# Nanobody recognition of an FHA domain protein from the TACK group

This site on an FHA domain containing protein from the TACK group posed a mixed chemical problem. Acidic side chains, which are costly to strip of water, lay among prolines, valines and aromatic rings, with an arginine close by. A binder had to accommodate both signs of charge while covering the nonpolar surface between them.

Target sequence: MEVPRREEIYEGIHVRAEEKRARLLGPNGLTIELELGVRAFGRRDFVGYVPEEDLDYISRRHFEIKGTKEGYFIRDLGSLNGTWVNGNRIGREFVKLVNGAVIDVAEVARLRFSYESEDLGVPEI

Starting nanobody (VHH): EVQLVESGGGLVQPGGSLRLSCAASGYTSSIYRTGWYRQAPGKGREFVAAIFRRGRTRYADSVKGRFTISRDNSKNTVYLQMNSLRAEDTAVYYCAALTWGEYITRYWGQGTQVTVSS

Structure prediction before any mutation:
Amino acid sequence: MEVPRREEIYEGIHVRAEEKRARLLGPNGLTIELELGVRAFGRRDFVGYVPEEDLDYISRRHFEIKGTKEGYFIRDLGSLNGTWVNGNRIGREFVKLVNGAVIDVAEVARLRFSYESEDLGVPEI
Amino acid sequence: EVQLVESGGGLVQPGGSLRLSCAASGYTSSIYRTGWYRQAPGKGREFVAAIFRRGRTRYADSVKGRFTISRDNSKNTVYLQMNSLRAEDTAVYYCAALTWGEYITRYWGQGTQVTVSS
Repeated sequence: MEVPRREEIYEGIHVRAEEKRARLLGPNGLTIELELGVRAFGRRDFVGYVPEEDLDYISRRHFEIKGTKEGYFIRDLGSLNGTWVNGNRIGREFVKLVNGAVIDVAEVARLRFSYESEDLGVPEI
Repeated sequence: EVQLVESGGGLVQPGGSLRLSCAASGYTSSIYRTGWYRQAPGKGREFVAAIFRRGRTRYADSVKGRFTISRDNSKNTVYLQMNSLRAEDTAVYYCAALTWGEYITRYWGQGTQVTVSS
């Protein structure tokens, strides 16, 4: 299971030889690189990127993304003003993020979920 | 590429009512919030009310219970019903819309005067 092209073996635990990395692209240049493991997101992540008057709509702990070898998952953390994925309001259960998914945070911020390999990883994005 | 045109301002006695309209045109599908702001002479512009794409509303404390924001999607028009008007409500009222995009962009109307006076 090693390497060349990818389908074969590249090294141990796979998968393809590398795990997919993903990011969130938001308004006004907001870019968040996602890691494996669980990370909560909230108001402070949007300071400087959404209008100051709108930050209070976003809960301090608003939504959570879980990165695993099987992909990335999102859930709402009981936010006051909601989290939507591709137009569908989500609850406290994790749902899988597909490449290009649009996340609406409290109706005041819009994030795009993207795998770096799928978006060709252009650094100057 | 969103244009906003306000109407419905005028002179009214204290305790009276007015309904303001904000008609939107252009790329209106990108609007996620439409709201009203007002500016009295010599003062800063202040938030009055907003309505979000999914219908949630918000009001400044000074107008709660007296003003109601609503929307008619078939006309791309947002309304501000102003009841129990007071002298301190005298201002130029501006419609504003926020749009999705790479950048959050705010568009303003030209304003409509509301004067509350005997």

All structures here were modelled, and every effect on binding is a prediction drawn from them rather than a measurement. Residues are numbered sequentially along each chain, not by an antibody scheme.

In the starting model, binder R33 in CDR1 and R106 in CDR3 faced the target helix bearing E53 and D54. CDR2 lay against target Y57, N81, W84, D104 and E107. CDR3 also covered target P27, N28, V50 and P51 and the strand around A109. Each round edited the running best, initially the starting nanobody, and was compared with it.

## CDR3 and the target surface beneath it

In round 1, the binder bearing Y to I at position 103 was predicted to engage the target about as tightly as the running best did. The tyrosine had packed against target N28, which the isoleucine only grazed, and binder R58 gained a hydrogen bond to the backbone of target E53. The aromatic ring appeared dispensable, but the edit offered no advantage and was not kept.

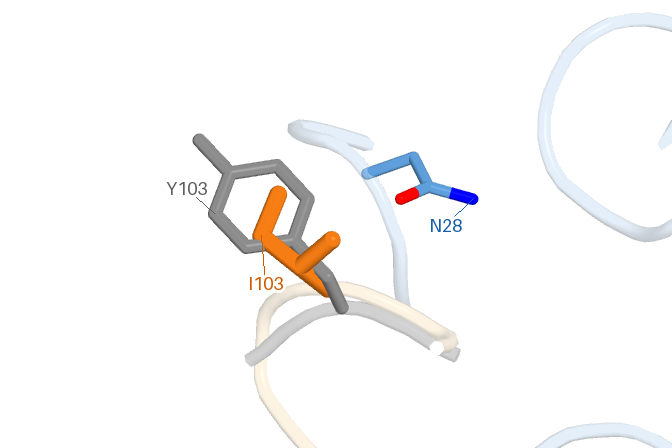
Y to I at position 103 beside target N28, with the old side chain in gray, the new one in orange and target residues in blue. Only one of the repeated predictions is pictured each time, with dashes for its possible hydrogen bonds; the description keeps to bonds found in a majority of the models.

In round 2, grafting W to M at position 100 and G to K at position 101 onto the running best improved its predicted grip. The tryptophan had rested on target D104, A109 and R110. Methionine gave up D104, added target P27 and V108, and formed a backbone hydrogen bond to R110. A flexible nonpolar chain may have followed this surface better than a rigid ring system. The lysine lightly touched target P27 and V122 through E124, where glycine had made no steady contact. The round could not apportion the gain, and both edits were carried forward.

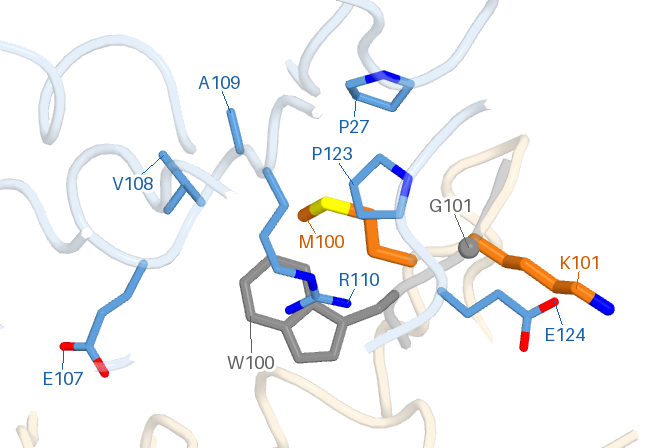
W to M at position 100 and G to K at position 101, with target P27, E107 through R110, P123 and E124.

In round 3, L to V at position 98 with R to Q at position 106 was predicted to impair binding severely. Binder R106 had formed a salt bridge with target E53, which the neutral glutamine merely brushed, and valine lost the leucine's faint contact with target D54. The pose shifted: binder F52 gained packing on target V108, while binder M100 lost both V108 and its hydrogen bond to target R110. The missing charge pair was a plausible cause, although it was not isolated. Both edits were dropped.

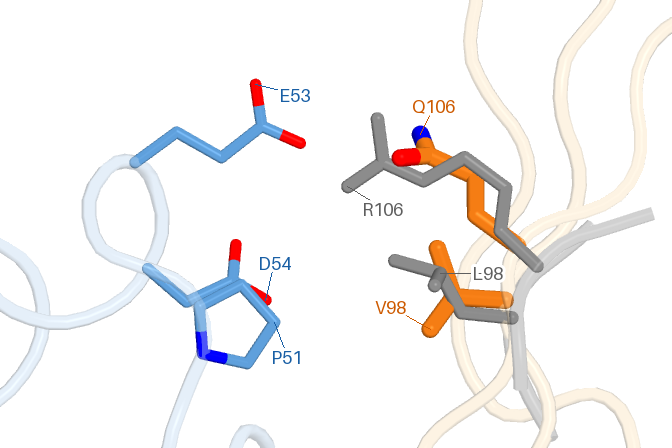
L to V at position 98 and R to Q at position 106, near target P51, E53 and D54.

## CDR2 and its interplay with CDR3

In round 4, the binder bearing F to D at position 52 was predicted to engage the target far less tightly than the running best did. The phenylalanine had packed against target Y57 and E107, and with aspartate the complex could not be modelled with confidence. The edit removed a broad nonpolar face and introduced a negative charge beside a glutamate, either of which could have been damaging. F52 was retained.

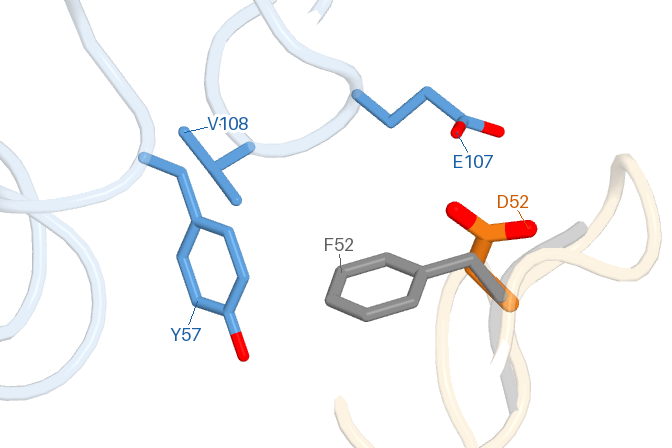
F to D at position 52, laid onto the earlier design's pose, with target Y57, E107 and V108.

In round 5, grafting R to S at position 54 and I to P at position 104 onto the running best greatly loosened its predicted grip. No reliable pose emerged. Binder R54 had packed on target W84 and E107, formed salt bridges with target D104 and E107, and hydrogen bonded to E107 through the backbone. Binder I104 had covered target P27, V50 and P51 and made a backbone hydrogen bond to target N28. Serine lacks arginine's reach and charge, while proline restricts the backbone and has no amide hydrogen to donate. Either could have explained the loss, and neither was kept.

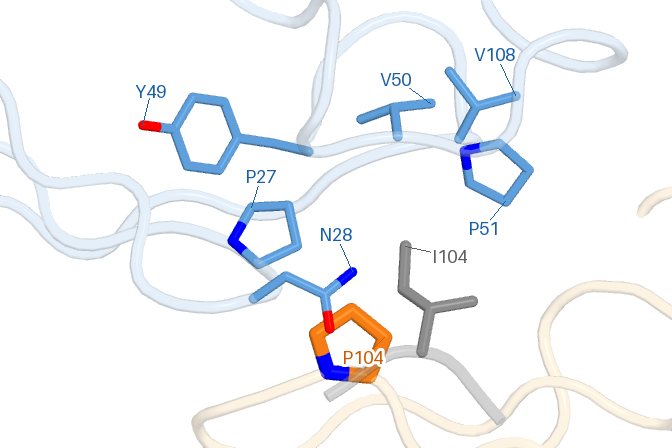
I to P at position 104, with target P27, N28, Y49, V50, P51 and V108.

In round 6, R to Q at position 53 with M to W at position 100 was predicted to weaken binding sharply. Binder R53 had sat near the like charge of target R110, and glutamine replaced that pairing with a hydrogen bond. Binder F52 also gained packing on target V108. The tryptophan, however, lost methionine's contact with target P27 and its backbone hydrogen bond to R110. The contacts therefore cast more suspicion on position 100, but the pair was discarded together.

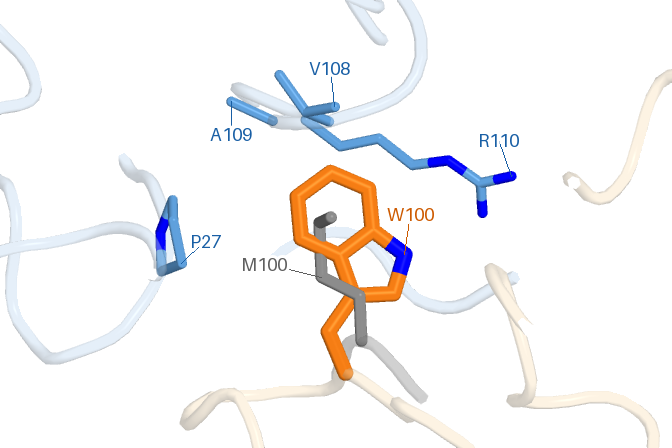
M to W at position 100, against target P27, V108, A109 and R110.

In round 7, the binder bearing R to Q at position 53 and R to H at position 58 was predicted to engage the target more tightly than the running best did. Glutamine only skimmed target E107 and R110, but it removed a positive charge from beside the latter. Histidine preserved the arginine's packing on target Y57 and added a hydrogen bond to it, and binder F52 again gained target V108. Reduced repulsion and a polar ring suited to tyrosine were both reasonable explanations. The edits were carried forward as a pair.

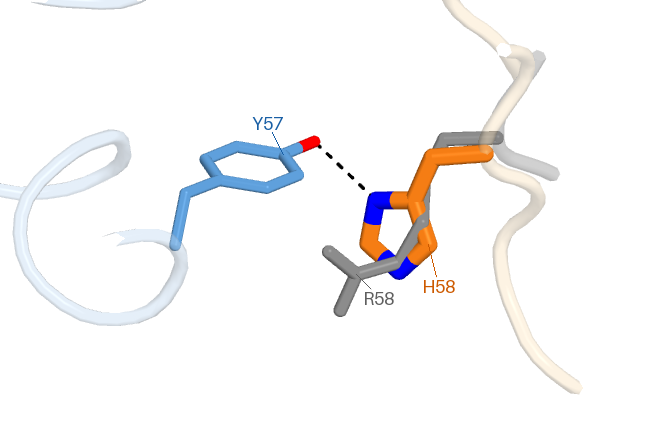
R to H at position 58, beside target Y57.

In round 8, grafting M to W at position 100 onto the running best substantially loosened its predicted grip. Tryptophan still packed on target A109 and R110 but lost target P27 and the backbone hydrogen bond to R110. Nearby, binder E102 lost its backbone hydrogen bond with target N28 and its packing on target V122, suggesting that the bulky ring disturbed the loop. This single edit isolated the preference for methionine and supported a role for position 100 in rounds 2 and 6. M100 stayed.

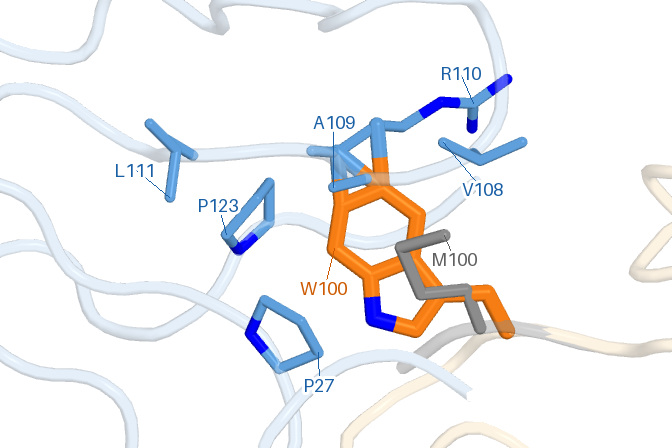
M to W at position 100, with target P27, V108 through L111, and P123.

## The acidic helix and the region around V108

In round 9, Y to N at position 32 was predicted to impair binding heavily. The tyrosine had packed on target V108, whereas asparagine hydrogen bonded to the backbone of target E107. Binder R33 lost its salt bridge with target E53, framework residue Y37 lost its hydrogen bond to E53, and binder H58 lost its hydrogen bond to target Y57. The tyrosine may thus have helped seat the binder against the helix. The edit was not kept.

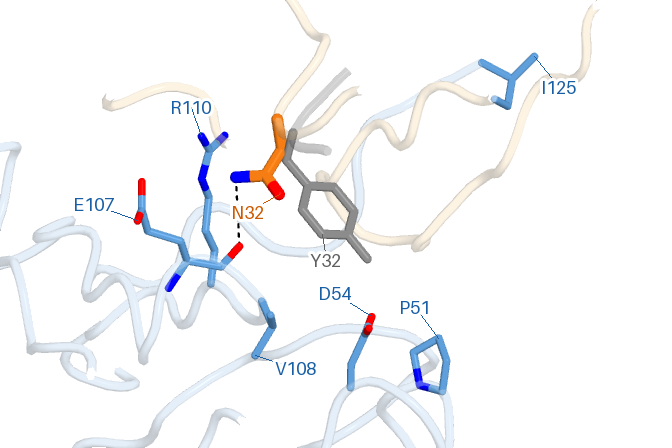
Y to N at position 32, among target P51, D54, E107, V108, R110 and I125.

In round 10, the binder bearing R to V at position 33 and K to N at position 101 was predicted to engage the target much less tightly than the running best did. Its placement on the target was uncertain. Binder R33 had formed salt bridges with target E53 and D54, which valine could not supply, while K101 had made only glancing contacts. The arginine was the likelier source of the loss, though the pairing left this open. Both edits were dropped.

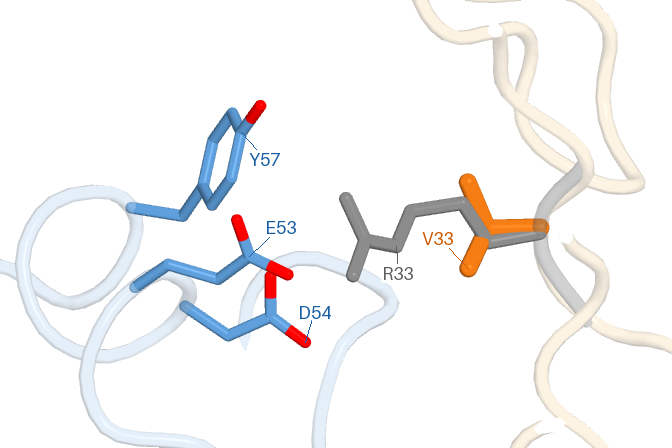
R to V at position 33, laid onto the earlier design's pose, with target E53, D54 and Y57.

In round 11, grafting R to K at position 54 and I to Y at position 104 onto the running best left its predicted grip essentially unchanged. Lysine kept the packing on target W84 and E107 and the backbone hydrogen bond, but not the salt bridges. Tyrosine still covered target P27, V50 and P51, exchanging the hydrogen bond with target N28 for one to the backbone of target V108. Unlike the edits of round 5, these preserved the packing, which may explain their tolerance, although a gain could have masked a loss. The running best stood.

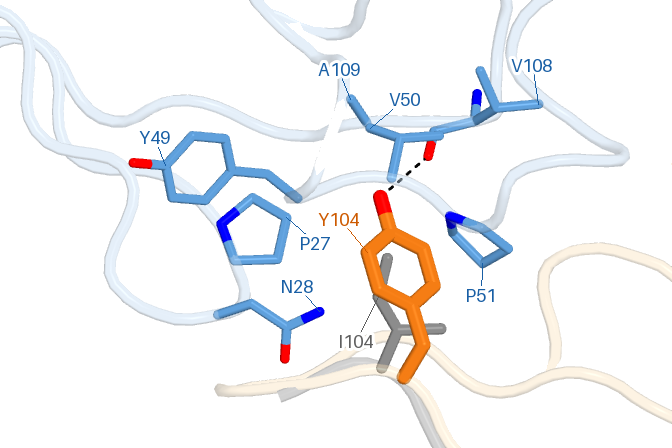
I to Y at position 104, with target P27, N28, Y49 through P51, V108 and A109.

In round 12, R to G at position 33 with F to I at position 52 was predicted to damage binding badly. The model settled on no dependable pose. Glycine removed the side chain that had paired with target E53 and D54, and isoleucine replaced the flat ring that had lain against target Y57, E107 and V108. The result echoed rounds 4 and 10 without separating the two positions, and neither edit was kept.

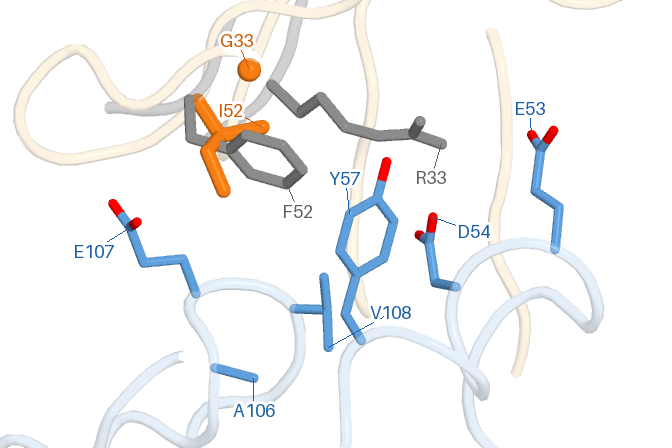
R to G at position 33 and F to I at position 52, laid onto the earlier design's pose, with target E53, D54, Y57 and A106 through V108.

In round 13, the binder bearing Y to F at position 32 and R to V at position 106 was predicted to engage the target far more weakly than the running best did. Phenylalanine maintained the packing on target V108, but valine lost the salt bridge with target E53 and made no steady contact. As in round 3, removing binder R106 accompanied a large loss, although the missing tyrosine hydroxyl could also have contributed. The pair was discarded.

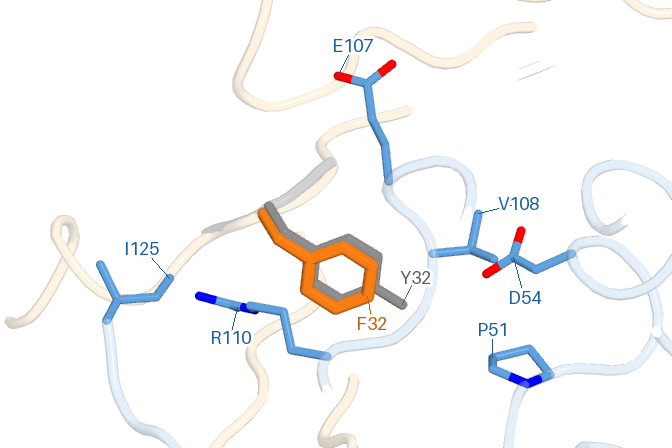
Y to F at position 32, with target P51, D54, E107, V108, R110 and I125.

## The CDR1 and CDR3 loops

In round 14, grafting S to N at position 29 onto the running best made no appreciable difference to its predicted grip. Serine had only grazed target I125, and asparagine had no stable partner, as suited a peripheral position. The edit was not adopted.

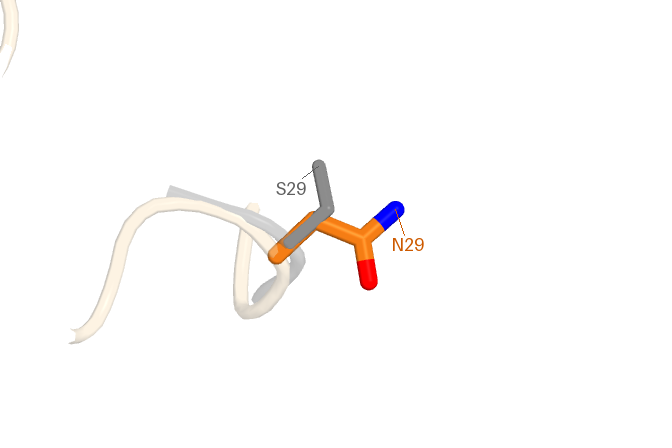
S to N at position 29, with no target residue close enough to be drawn.

In round 15, I to L at position 31 was predicted to impair binding. Neither side chain steadily touched the target, so the contacts did not explain the result. An effect on the shape of CDR1 was possible, and I31 was retained.

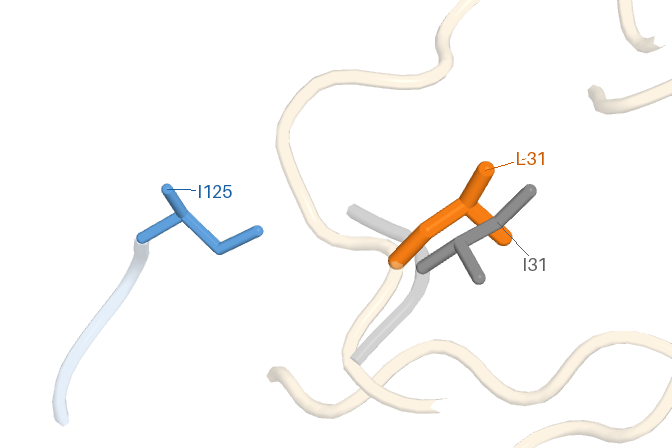
I to L at position 31, with target I125.

In round 16, the binder bearing I to F at position 31 and Y to G at position 103 was predicted to engage the target much less tightly than the running best did. Position 31 again made no steady contact, and glycine kept only a trace of the tyrosine's contact with target N28. Binder M100 lost target P27, and binder E102 lost its backbone hydrogen bond with N28 and its packing on target V122. Since isoleucine had been tolerated at position 103, glycine may have made CDR3 too flexible, but position 31 had also proved sensitive. Both edits were dropped.

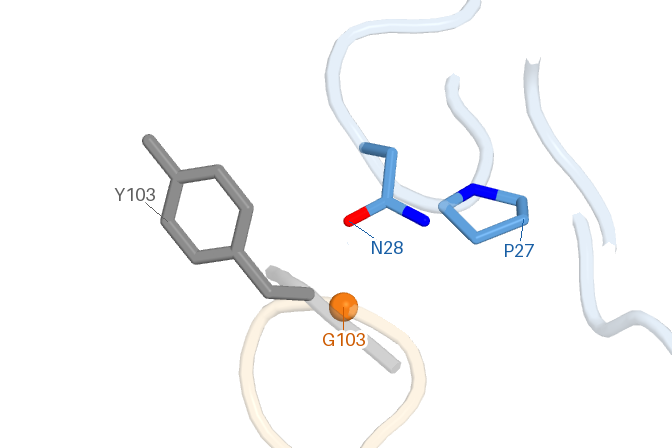
Y to G at position 103, near target P27 and N28.

In round 17, grafting L to G at position 98 onto the running best improved its predicted grip. Leucine had only brushed target P51, and glycine made no steady contact, so no new interaction at this position accounted for the gain. Extra room or backbone freedom may have let CDR3 settle more favorably. The edit was carried forward.

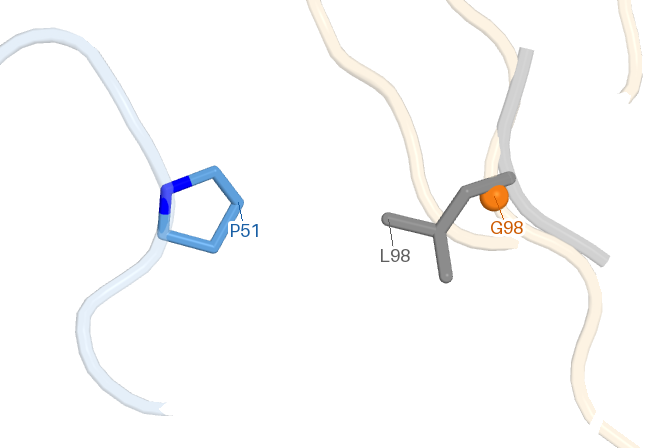
L to G at position 98, beside target P51.

## The resulting interface

The design from round 17 was the overall best, with a confidently modelled interface and far stronger predicted binding than the start. It carried R to Q at position 53, R to H at position 58, L to G at position 98, W to M at position 100 and G to K at position 101.

Final nanobody: EVQLVESGGGLVQPGGSLRLSCAASGYTSSIYRTGWYRQAPGKGREFVAAIFQRGRTHYADSVKGRFTISRDNSKNTVYLQMNSLRAEDTAVYYCAAGTMKEYITRYWGQGTQVTVSS

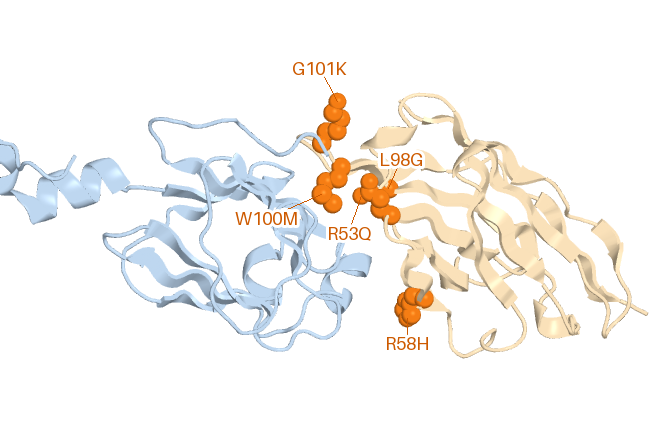
The whole final complex, with the target in pale blue, the binder in pale orange and side chains that differ from the start as orange spheres.

The predictions favored positive charge facing the target's acidic helix, with binder R33 against E53 and D54 and binder R106 against E53, although each was replaced only alongside another edit. They favored aromatic rings at binder positions 32, against target V108, and 52, against target Y57 and E107. Position 54 appeared to suit a long basic side chain across target W84 and E107. Binder R56, never varied, also paired with E107.

In CDR3, the models preferred flexible methionine at position 100 along target P27 and V108 through R110, and glycine over leucine at position 98. Isoleucine or tyrosine at position 104 covered target P27, V50 and P51. Neutral Q53 beside target R110 and H58 against target Y57 were favored as a pair.

The clearest things to avoid, according to single-edit predictions, were aspartate at binder position 52, asparagine at 32, tryptophan at 100 and leucine at 31. Paired edits also argued, less directly, against removing the charge at 33 or 106, and against serine at 54, glycine at 103 and proline at 104.